The target is the ATP-dependent Clp protease adapter protein ClpS from Nostocales: MSVETIEKRSTTRKLAPQYRVLLHNDDYNSMEYVVQVLMTTVPSITQPQAISIMMEAHTNGLALVITCAQEHAEFYCETLKSHGLSSTIEPDE

The starting binder is a 123-residue nanobody, numbered sequentially rather than by an antibody scheme: QVQLQESGGGLVQPGGSLRLSCAASGDLSFIIETGWYRQAPGHQRELVAVKDFRGNTKYTESVKGRFTISRDNARKMVYLQMNSLKPEDTAVYYCNARKLRADGPELDYEDYWGQGTQVTVSS

Predicted starting complex, target first:
């Protein structure tokens, strides 16, 4: 055993850096399609939540889809874009 | 298509209570609001109580504190509990469901109505 004193680590559980996944307004895809893509891309989203996100994006130009770790946010954003939706991510301050 | 069937109307004395029920069937996807409207002879149909898909409620002022809208999603039922009824509450009560037309890119809505149930409040 090393003679190094095992310092008692003061651990504060830190969340991984968080990113907001955003959906932008869409004048081309049907609302049904947008809702379906949201639900299949982010499985935790229920239909009422997907409708709310879609309506917010339509009304205000932008809606929060989910806040999550960067790796997941990048995956969700790229998947939304691959289905023809407009999406970006940004750090959650 | 959405089908709505009301029940529970009738004759009641002032101060009495009634509970209206509305059974919904058909394609209930994209329904964003359900509720109750009423129409007295010679008047336009007016909002009584609505509940949106997020659970928010809205009541016309004259029924606040006396009427309560509730919803049972598992049974596909919407209810209106009407307490302290007054003669001015006399009307045909209609169940409504507002459905988002989701087949295009624009916000557009379609309303579905039941046949109505008569509520009569008289001494």
């Amino acid at each position: 055993m090393s003679v190094e004193t095992i310092e008692k680590r003061s651990t504060t559980r830190k969340l991984a850096p968080q990113y907001r996944v955003l959906l932008h307004n869409d004048d081309y895809n049907s609302m049904e399609y947008v809702v379906q893509v949201l639900m299949t891309t982010v499985p935790s989203i229920t239909q009422p939540q997907a409708i709310s996100i879609m309506m917010e994006a339509h009304t205000n130009g932008l809606a929060l889809v989910i806040t999550c770790a960067q790796e997941h946010a990048e995956f969700y954003c790229e998947t939304l874009k691959s289905h023809g939706l407009s999406s970006t991510i940004e750090p959650d301050e | 298509q959405v089908q709505l069937q009301e029940s529970g109307g009738g004759l009641v004395q002032p101060g009495g209570s009634l509970r209206l029920s509305c059974a919904a069937s058909g394609d209930l996807s994209f329904i964003i609001e359900t509720g109750w409207y009423r129409q007295a002879p010679g008047h336009q149909r007016e909002l009584v109580a609505v509940k949106d898909f997020r659970g928010n409620t809205k009541y016309t002022e004259s029924v606040k504190g006396r009427f309560t809208i509730s919803r049972d999603n598992a049974r596909k039922m919407v209810y209106l509990q009407m307490n302290s009824l007054k003669p001015e509450d006399t009307a045909v009560y209609y169940c409504n469901a507002r459905k988002l037309r989701a087949d295009g890119p624009e916000l557009d809505y379609e309303d579905y109505w039941g046949q109505g149930t008569q509520v009569t409040v008289s001494s």

The site on ClpS comprises a loop, Asp26 to Ser30, and a helical surface where nonpolar Met31, Val35, Pro48, Ile51 and Met55 lie among Glu32, Ser52 and His58. All structures and binding outcomes here come from a model, and none is measured. Each design is compared with the template, the best binder so far, which stays in place unless beaten. Changed residues always belong to the nanobody and their contact partners to ClpS.

Design 1, p.Ala102Arg + p.Glu106Arg, alters CDR3, where Ala102 lies against target Met31 and Glu32 and hydrogen-bonds to their backbone, while Glu106 grazes Met31 and His58. It comes out far behind in the prediction. No reliable pose emerges, so contacts cannot explain the loss.

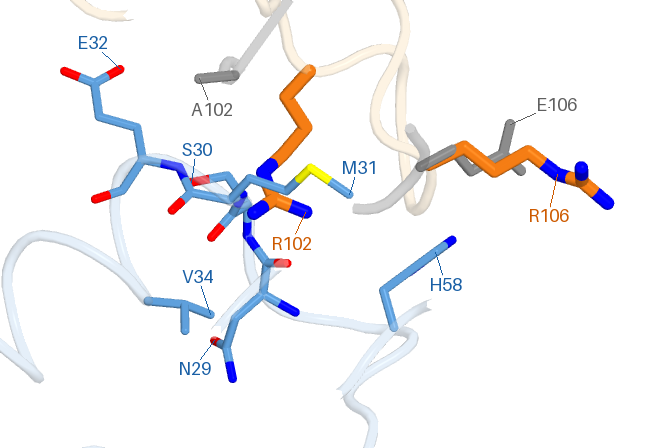
The changes p.Ala102Arg + p.Glu106Arg on the template's pose, with old side chains gray, new ones orange and target residues, including Met31, Glu32 and His58, blue. The close-ups each come from a single predicted structure, whose polar contacts are dashed; some don't hold up in repeat predictions, and the text doesn't count them.

Design 2, p.Ala102Trp + p.Gly104Ser, replaces both CDR3 residues that bond to the backbone of target Met31. The predicted loss is large. The model cannot place the binder with confidence, perhaps because the new side chains disturb the loop shape behind those bonds.

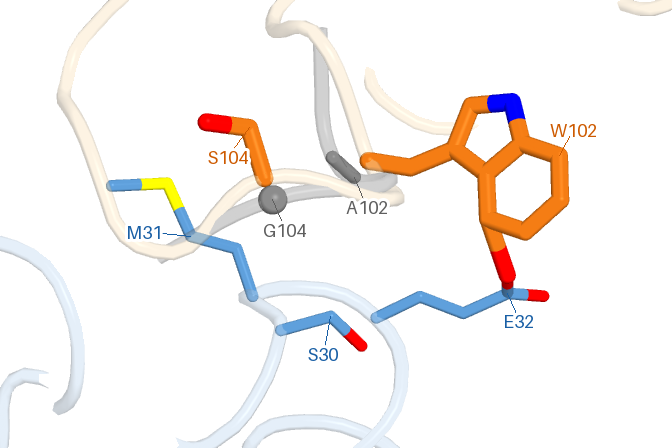
The changes p.Ala102Trp + p.Gly104Ser beside target Ser30, Met31 and Glu32.

Design 3 is p.Leu100Lys + p.Asp103Glu, in CDR3. Leu100 rests on target Met31, and Asp103 brushes Ser30. It is less likely to bind, by the model. Its pose is uncertain, and pressing a charged lysine against a nonpolar surface is a plausible cost.

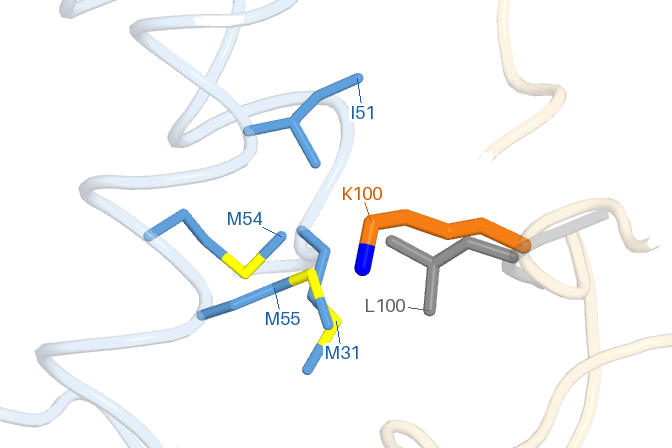
The change p.Leu100Lys on the template's pose, near target Met31 and Met55.

Design 4, p.Phe30Trp + p.Ala102Arg, changes the backbone-bonded Ala102 and enlarges CDR1's Phe30, which covers target Glu32, Val35 and Ile51. It is predicted to improve binding and becomes the template. Trp30 also reaches Met31, and Arg102 keeps both backbone bonds. Elsewhere, binder Leu100 gains Met55, Arg54 trades Ser52 for Glu56 and Thr59, and Phe53 leaves Pro48 and Ile51. The larger indole may cover the nonpolar patch better, though neither change is isolated.

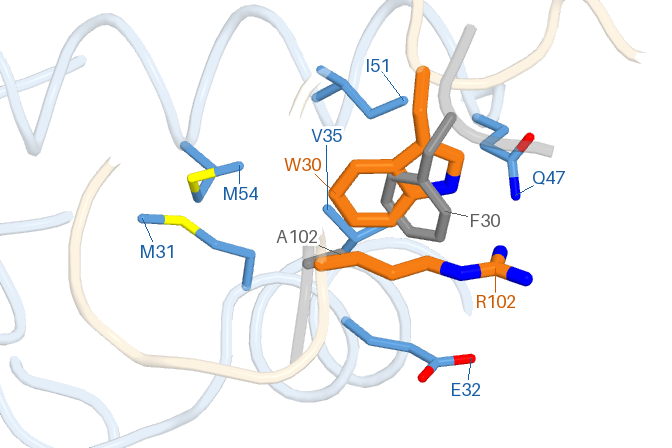
The changes p.Phe30Trp + p.Ala102Arg beside target Met31, Glu32, Val35 and Ile51.

Design 5 is p.Arg54Asp + p.Glu106Arg. In CDR2, Arg54 forms a salt bridge with target Glu56 and a hydrogen bond with Thr59, while Glu106 is peripheral. The pair comes out ahead in the prediction and is kept. Both new residues hardly meet ClpS, but binder Ile32 gains Met55 and Phe53 regains Pro48 and Ile51, suggesting an indirect benefit through packing. Both arginines of design 1 are now present, so their effect appears to depend on context.

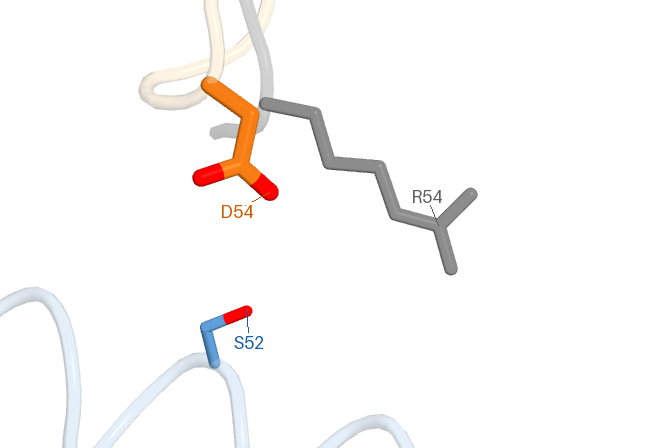
The change p.Arg54Asp near target Ser52, with the old binder laid onto the new pose.

Design 6, p.Phe53Tyr + p.Gly104Ser, changes the CDR2 ring on target Pro48, Ile51 and Ser52 and the glycine bonded to Met31. It is predicted to be harmful. Ser104 keeps the bond, but Tyr53 retains only Ser52, so its hydroxyl may suit the nonpolar patch poorly.

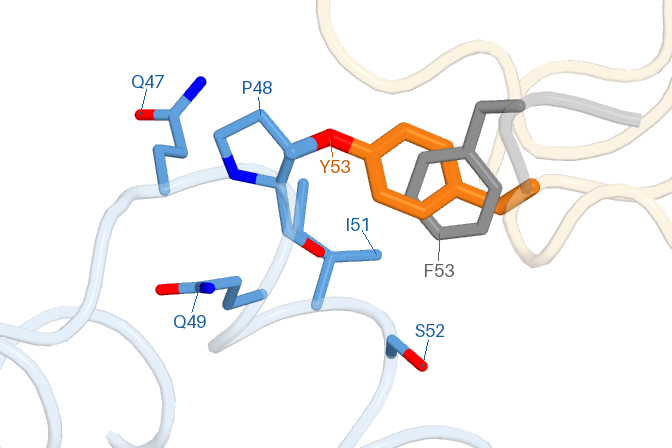
The change p.Phe53Tyr beside target Pro48, Ile51 and Ser52.

Design 7 is p.Pro105Tyr + p.Leu107Tyr. In CDR3, Pro105 meets target Asp27 and Tyr28, and Leu107 sits among Met31, Met55 and His58. The pair is predicted to impair binding severely. No dependable complex results, possibly because two bulky rings crowd the site and proline's rigidity is lost.

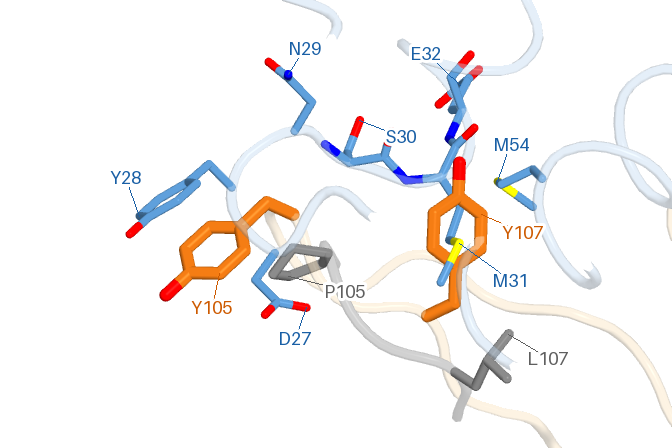
The changes p.Pro105Tyr + p.Leu107Tyr on the template's pose, near target Asp27, Tyr28 and Met31.

Design 8, p.Asp103Glu + p.Pro105Ala, lengthens the acid near target Ser30 and removes the proline on Asp27 and Tyr28. It falls far behind in the prediction. The pose is unresolved; a more flexible CDR3 is one possible cause.

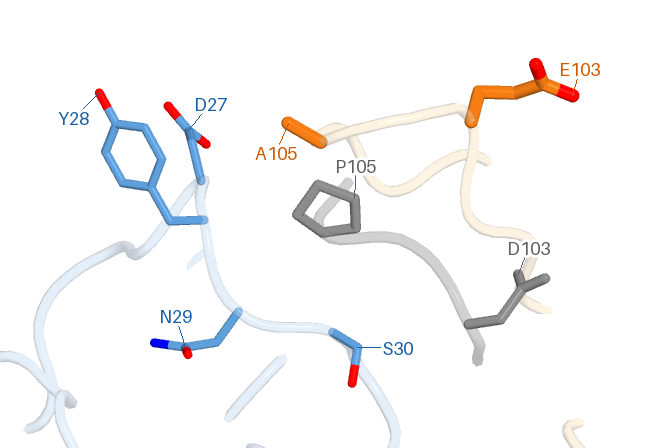
The changes p.Asp103Glu + p.Pro105Ala beside target Asp27 to Ser30.

Design 9 is p.Phe53Val + p.Leu107Met. Phe53 spans target Pro48, Ile51 and Ser52, and Leu107 touches Met31, Met55 and His58. The result is a predicted loss. Met107 keeps the same partners, whereas Val53 reaches only Pro48, suggesting that valine is too short.

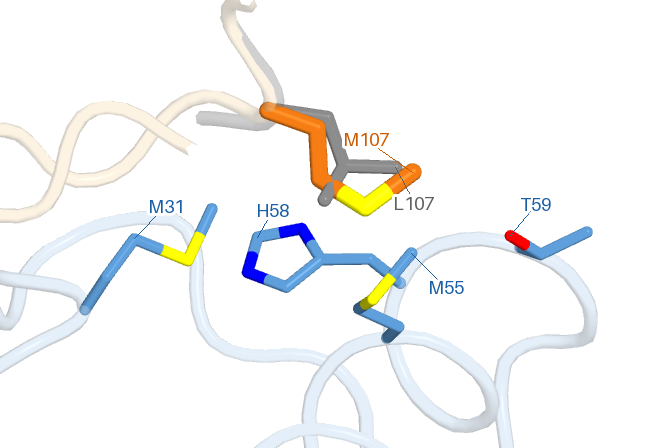
The change p.Leu107Met beside target Met31, Met55 and His58.

Design 10, p.Phe53Leu + p.Asp108Ser, changes the same phenylalanine and a CDR3 aspartate with no lasting target contact. It is more likely to bind, by the model, and becomes the template. Leu53 holds Pro48 and Ile51, while Ser108 still has no stable partner. Leucine may fit that patch more neatly, although removing the charge at 108 could also contribute.

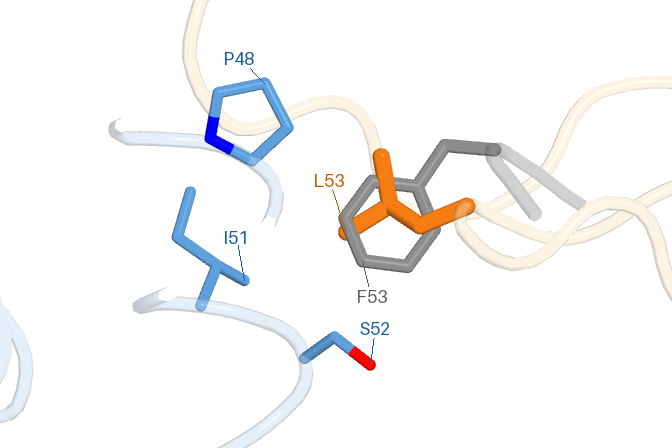
The change p.Phe53Leu beside target Pro48, Ile51 and Ser52.

Design 11 is p.Trp30Val + p.Asp54Lys. Trp30 covers target Met31, Glu32, Val35 and Ile51, and Asp54 now hydrogen-bonds to Ser52. A large predicted loss follows. Val30 misses Val35 and Ile51, Lys54 finds no partner, and the binder shifts, gaining CDR1 bonds to target Gln47 but losing the backbone bonds of Arg102. The indole may help hold the binder in register.

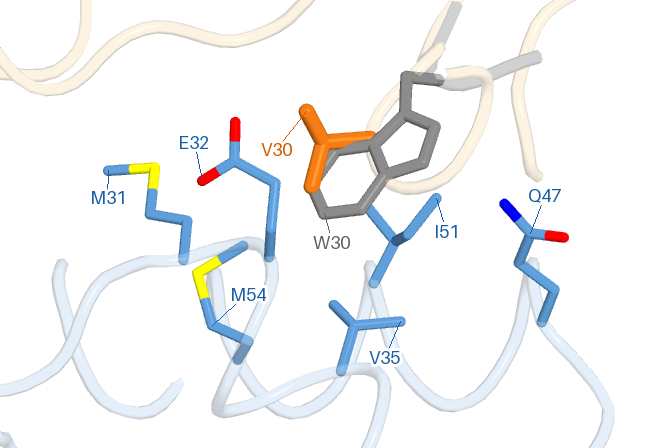
The change p.Trp30Val beside target Met31, Glu32, Val35 and Ile51.

Design 12, p.Leu100Asp + p.Arg106Lys, replaces the leucine on target Met55 and the arginine skirting Met31 and His58. It is much less likely to bind, by the model. No convincing pose is found, and as in design 3, charge at position 100 probably suits the methionine surface poorly.

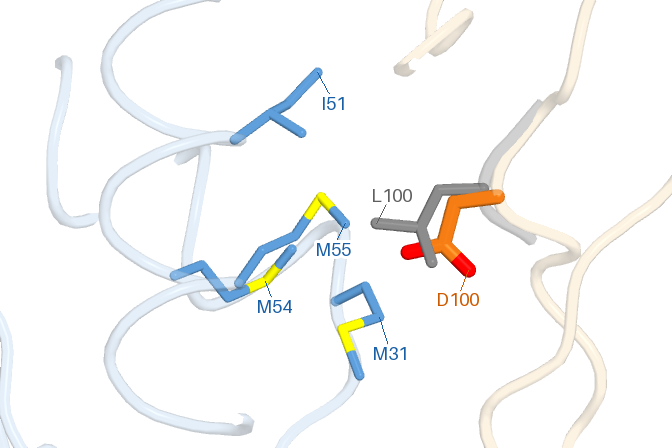
The change p.Leu100Asp on the template's pose, near target Met31 and Met55.

Design 13, p.Gly104Trp + p.Pro105His, changes the glycine bonded to target Met31 and the proline on Asp27 and Tyr28. It is predicted to be very harmful. Both new residues make only glancing contact, and positions 102 and 104 lose their bonds to Met31. The rings likely push the loop away.

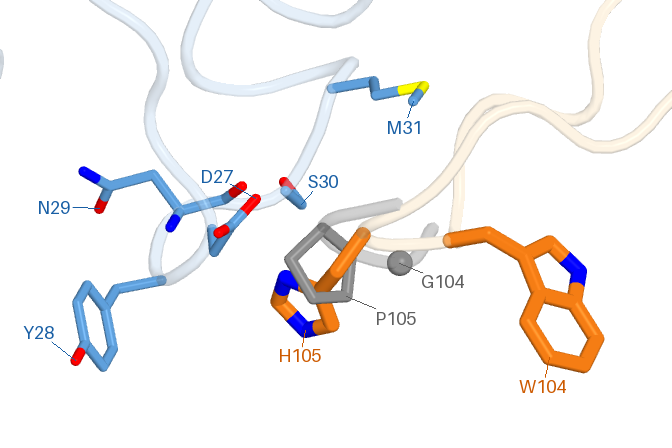
The changes p.Gly104Trp + p.Pro105His beside target Asp27 to Met31.

Design 14 is p.Asp54Gln + p.Leu107Phe. Asp54 bonds to target Ser52, and Leu107 lies on Met31, Met55 and His58. The prediction puts it far behind. Gln54 loses the bond, Phe107 exchanges Met55 for Met54, and binder Arg102 abandons Met31 and Glu32 for the backbone of Asp26 and Asn29. The bulkier ring may displace CDR3.

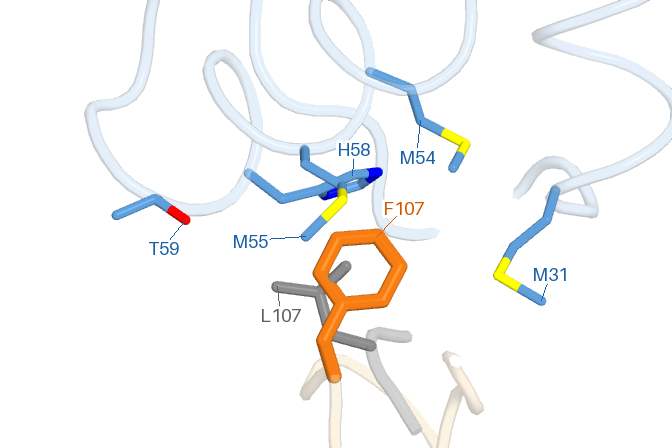
The change p.Leu107Phe beside target Met31, Met54, Met55 and His58.

Design 15, p.Trp30Phe + p.Leu53Phe, restores the starting residues at two positions that both contact target Ile51. It is predicted to impair binding greatly. The binder has no settled placement, as in design 1, which also combines these phenylalanines with Arg102 and Arg106. The arginines may be tolerated only with suitable packing elsewhere.

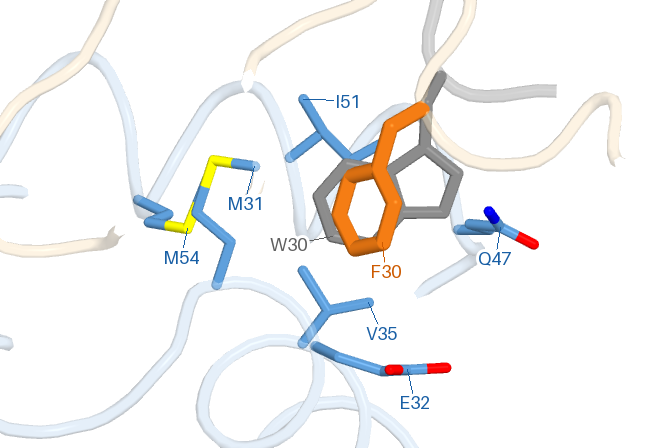
The change p.Trp30Phe beside target Met31, Val35 and Ile51.

Design 16, p.Leu100Glu + p.Gly104Lys, puts charges where leucine touches target Met55 and glycine bonds to Met31. The predicted loss is large. No trustworthy pose remains, consistent with a need for nonpolar packing at 100, a compact turn at 104, or both.

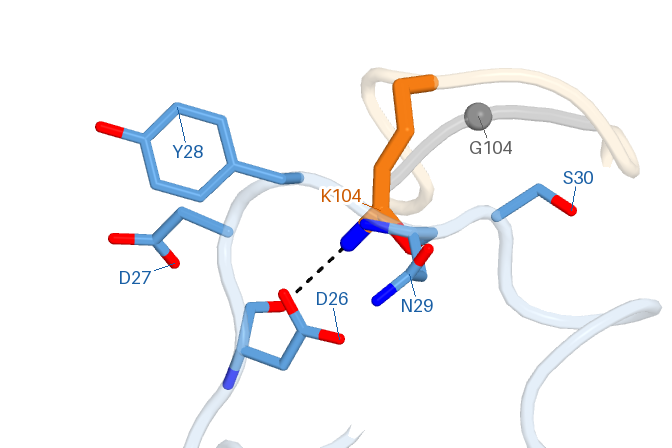
The change p.Gly104Lys beside target Asp26 to Ser30.

Design 17, p.Ser29Tyr + p.Gly104Val, changes that glycine and a CDR1 serine that skims target Gln47. It comes out behind in the prediction. Tyr29 stays marginal and Val104 keeps the bond to Met31, so the contacts leave this result unexplained.

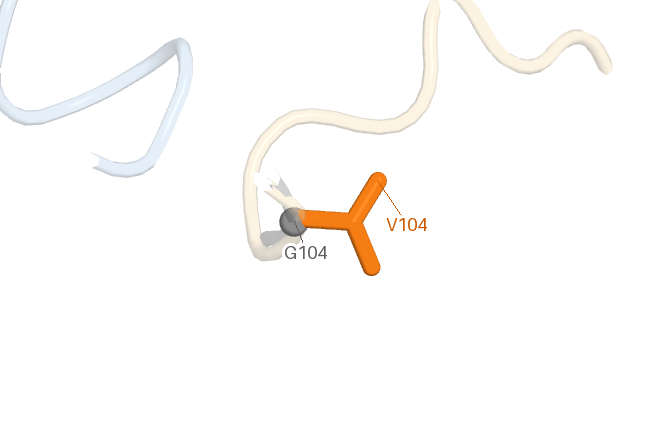
The change p.Gly104Val, with no target residue close enough to draw.

Design 18, p.Trp30Tyr + p.Pro105Tyr, replaces the indole on the target's helices and the proline on its loop. By the model, it is far less likely to bind. Tyr30 keeps only Val35 and Ile51. Tyr105 lies along Tyr28 to Ser30 and bonds to His58, but binder Arg102 and Leu107 lose their hold on Met31, which may outweigh the new contacts.

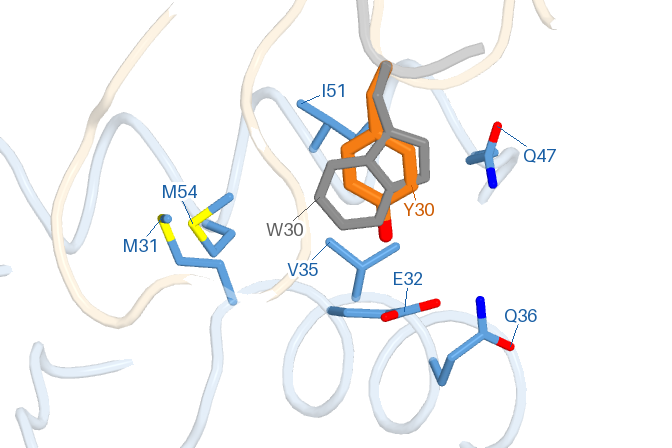
The change p.Trp30Tyr beside target Met31, Glu32, Val35 and Ile51.

Design 19 is p.Arg102Ala + p.Leu107Phe. Arg102 adds a salt bridge with target Glu32 to its backbone bonds, and Leu107 contacts Met31, Met55 and His58. The pair brings a large predicted loss. Phe107 keeps those partners, but Ala102 only grazes ClpS, binder Pro105 loses Tyr28 and Tyr109 loses Met55. Since alanine makes the backbone bonds in the starting binder, crowding by Phe107 may compound the missing salt bridge.

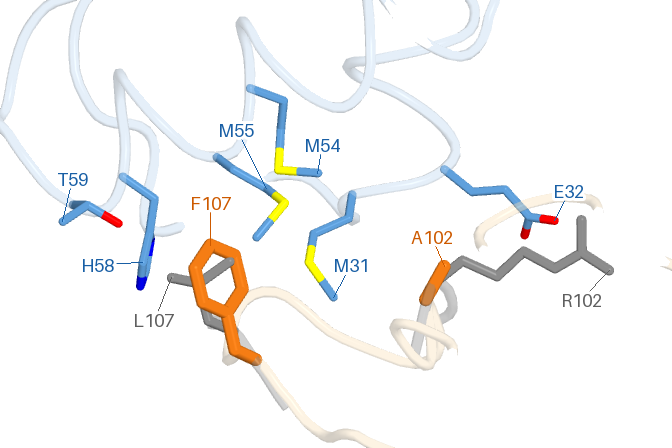
The changes p.Arg102Ala + p.Leu107Phe beside target Met31, Glu32, Met55 and His58.

The best overall is design 10, far ahead of the start in the prediction, carrying p.Phe30Trp + p.Phe53Leu + p.Arg54Asp + p.Ala102Arg + p.Glu106Arg + p.Asp108Ser: QVQLQESGGGLVQPGGSLRLSCAASGDLSWIIETGWYRQAPGHQRELVAVKDLDGNTKYTESVKGRFTISRDNARKMVYLQMNSLKPEDTAVYYCNARKLRRDGPRLSYEDYWGQGTQVTVSS

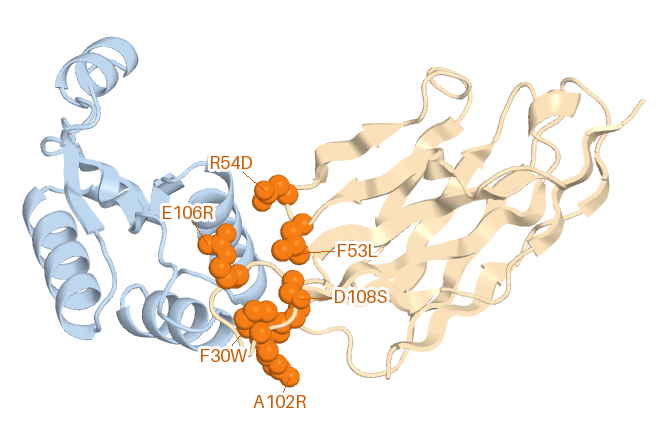
The final complex, with ClpS pale blue, the nanobody pale orange and side chains that differ from the start as orange spheres.

The predictions favor a binder that covers the nonpolar helical surface of ClpS with well-sized side chains: tryptophan at 30 over Met31, Val35 and Ile51, leucine at 53 on Pro48 and Ile51, and leucines at 100 and 107 around Met55, supported by binder Ile32 and Tyr109. They also favor a CDR3 that bonds to the backbone of target Met31 and Glu32, with Arg102 pairing with that glutamate and Gly104 and Pro105 likely shaping the turn. At the edge, binder Asp54 bonds to Ser52.

Because the changes come in pairs, these preferences are inferences. The predictions argue against charge at 100, replacing Gly104 or Pro105, aromatic rings at 107, smaller residues at 30, and valine or tyrosine at 53.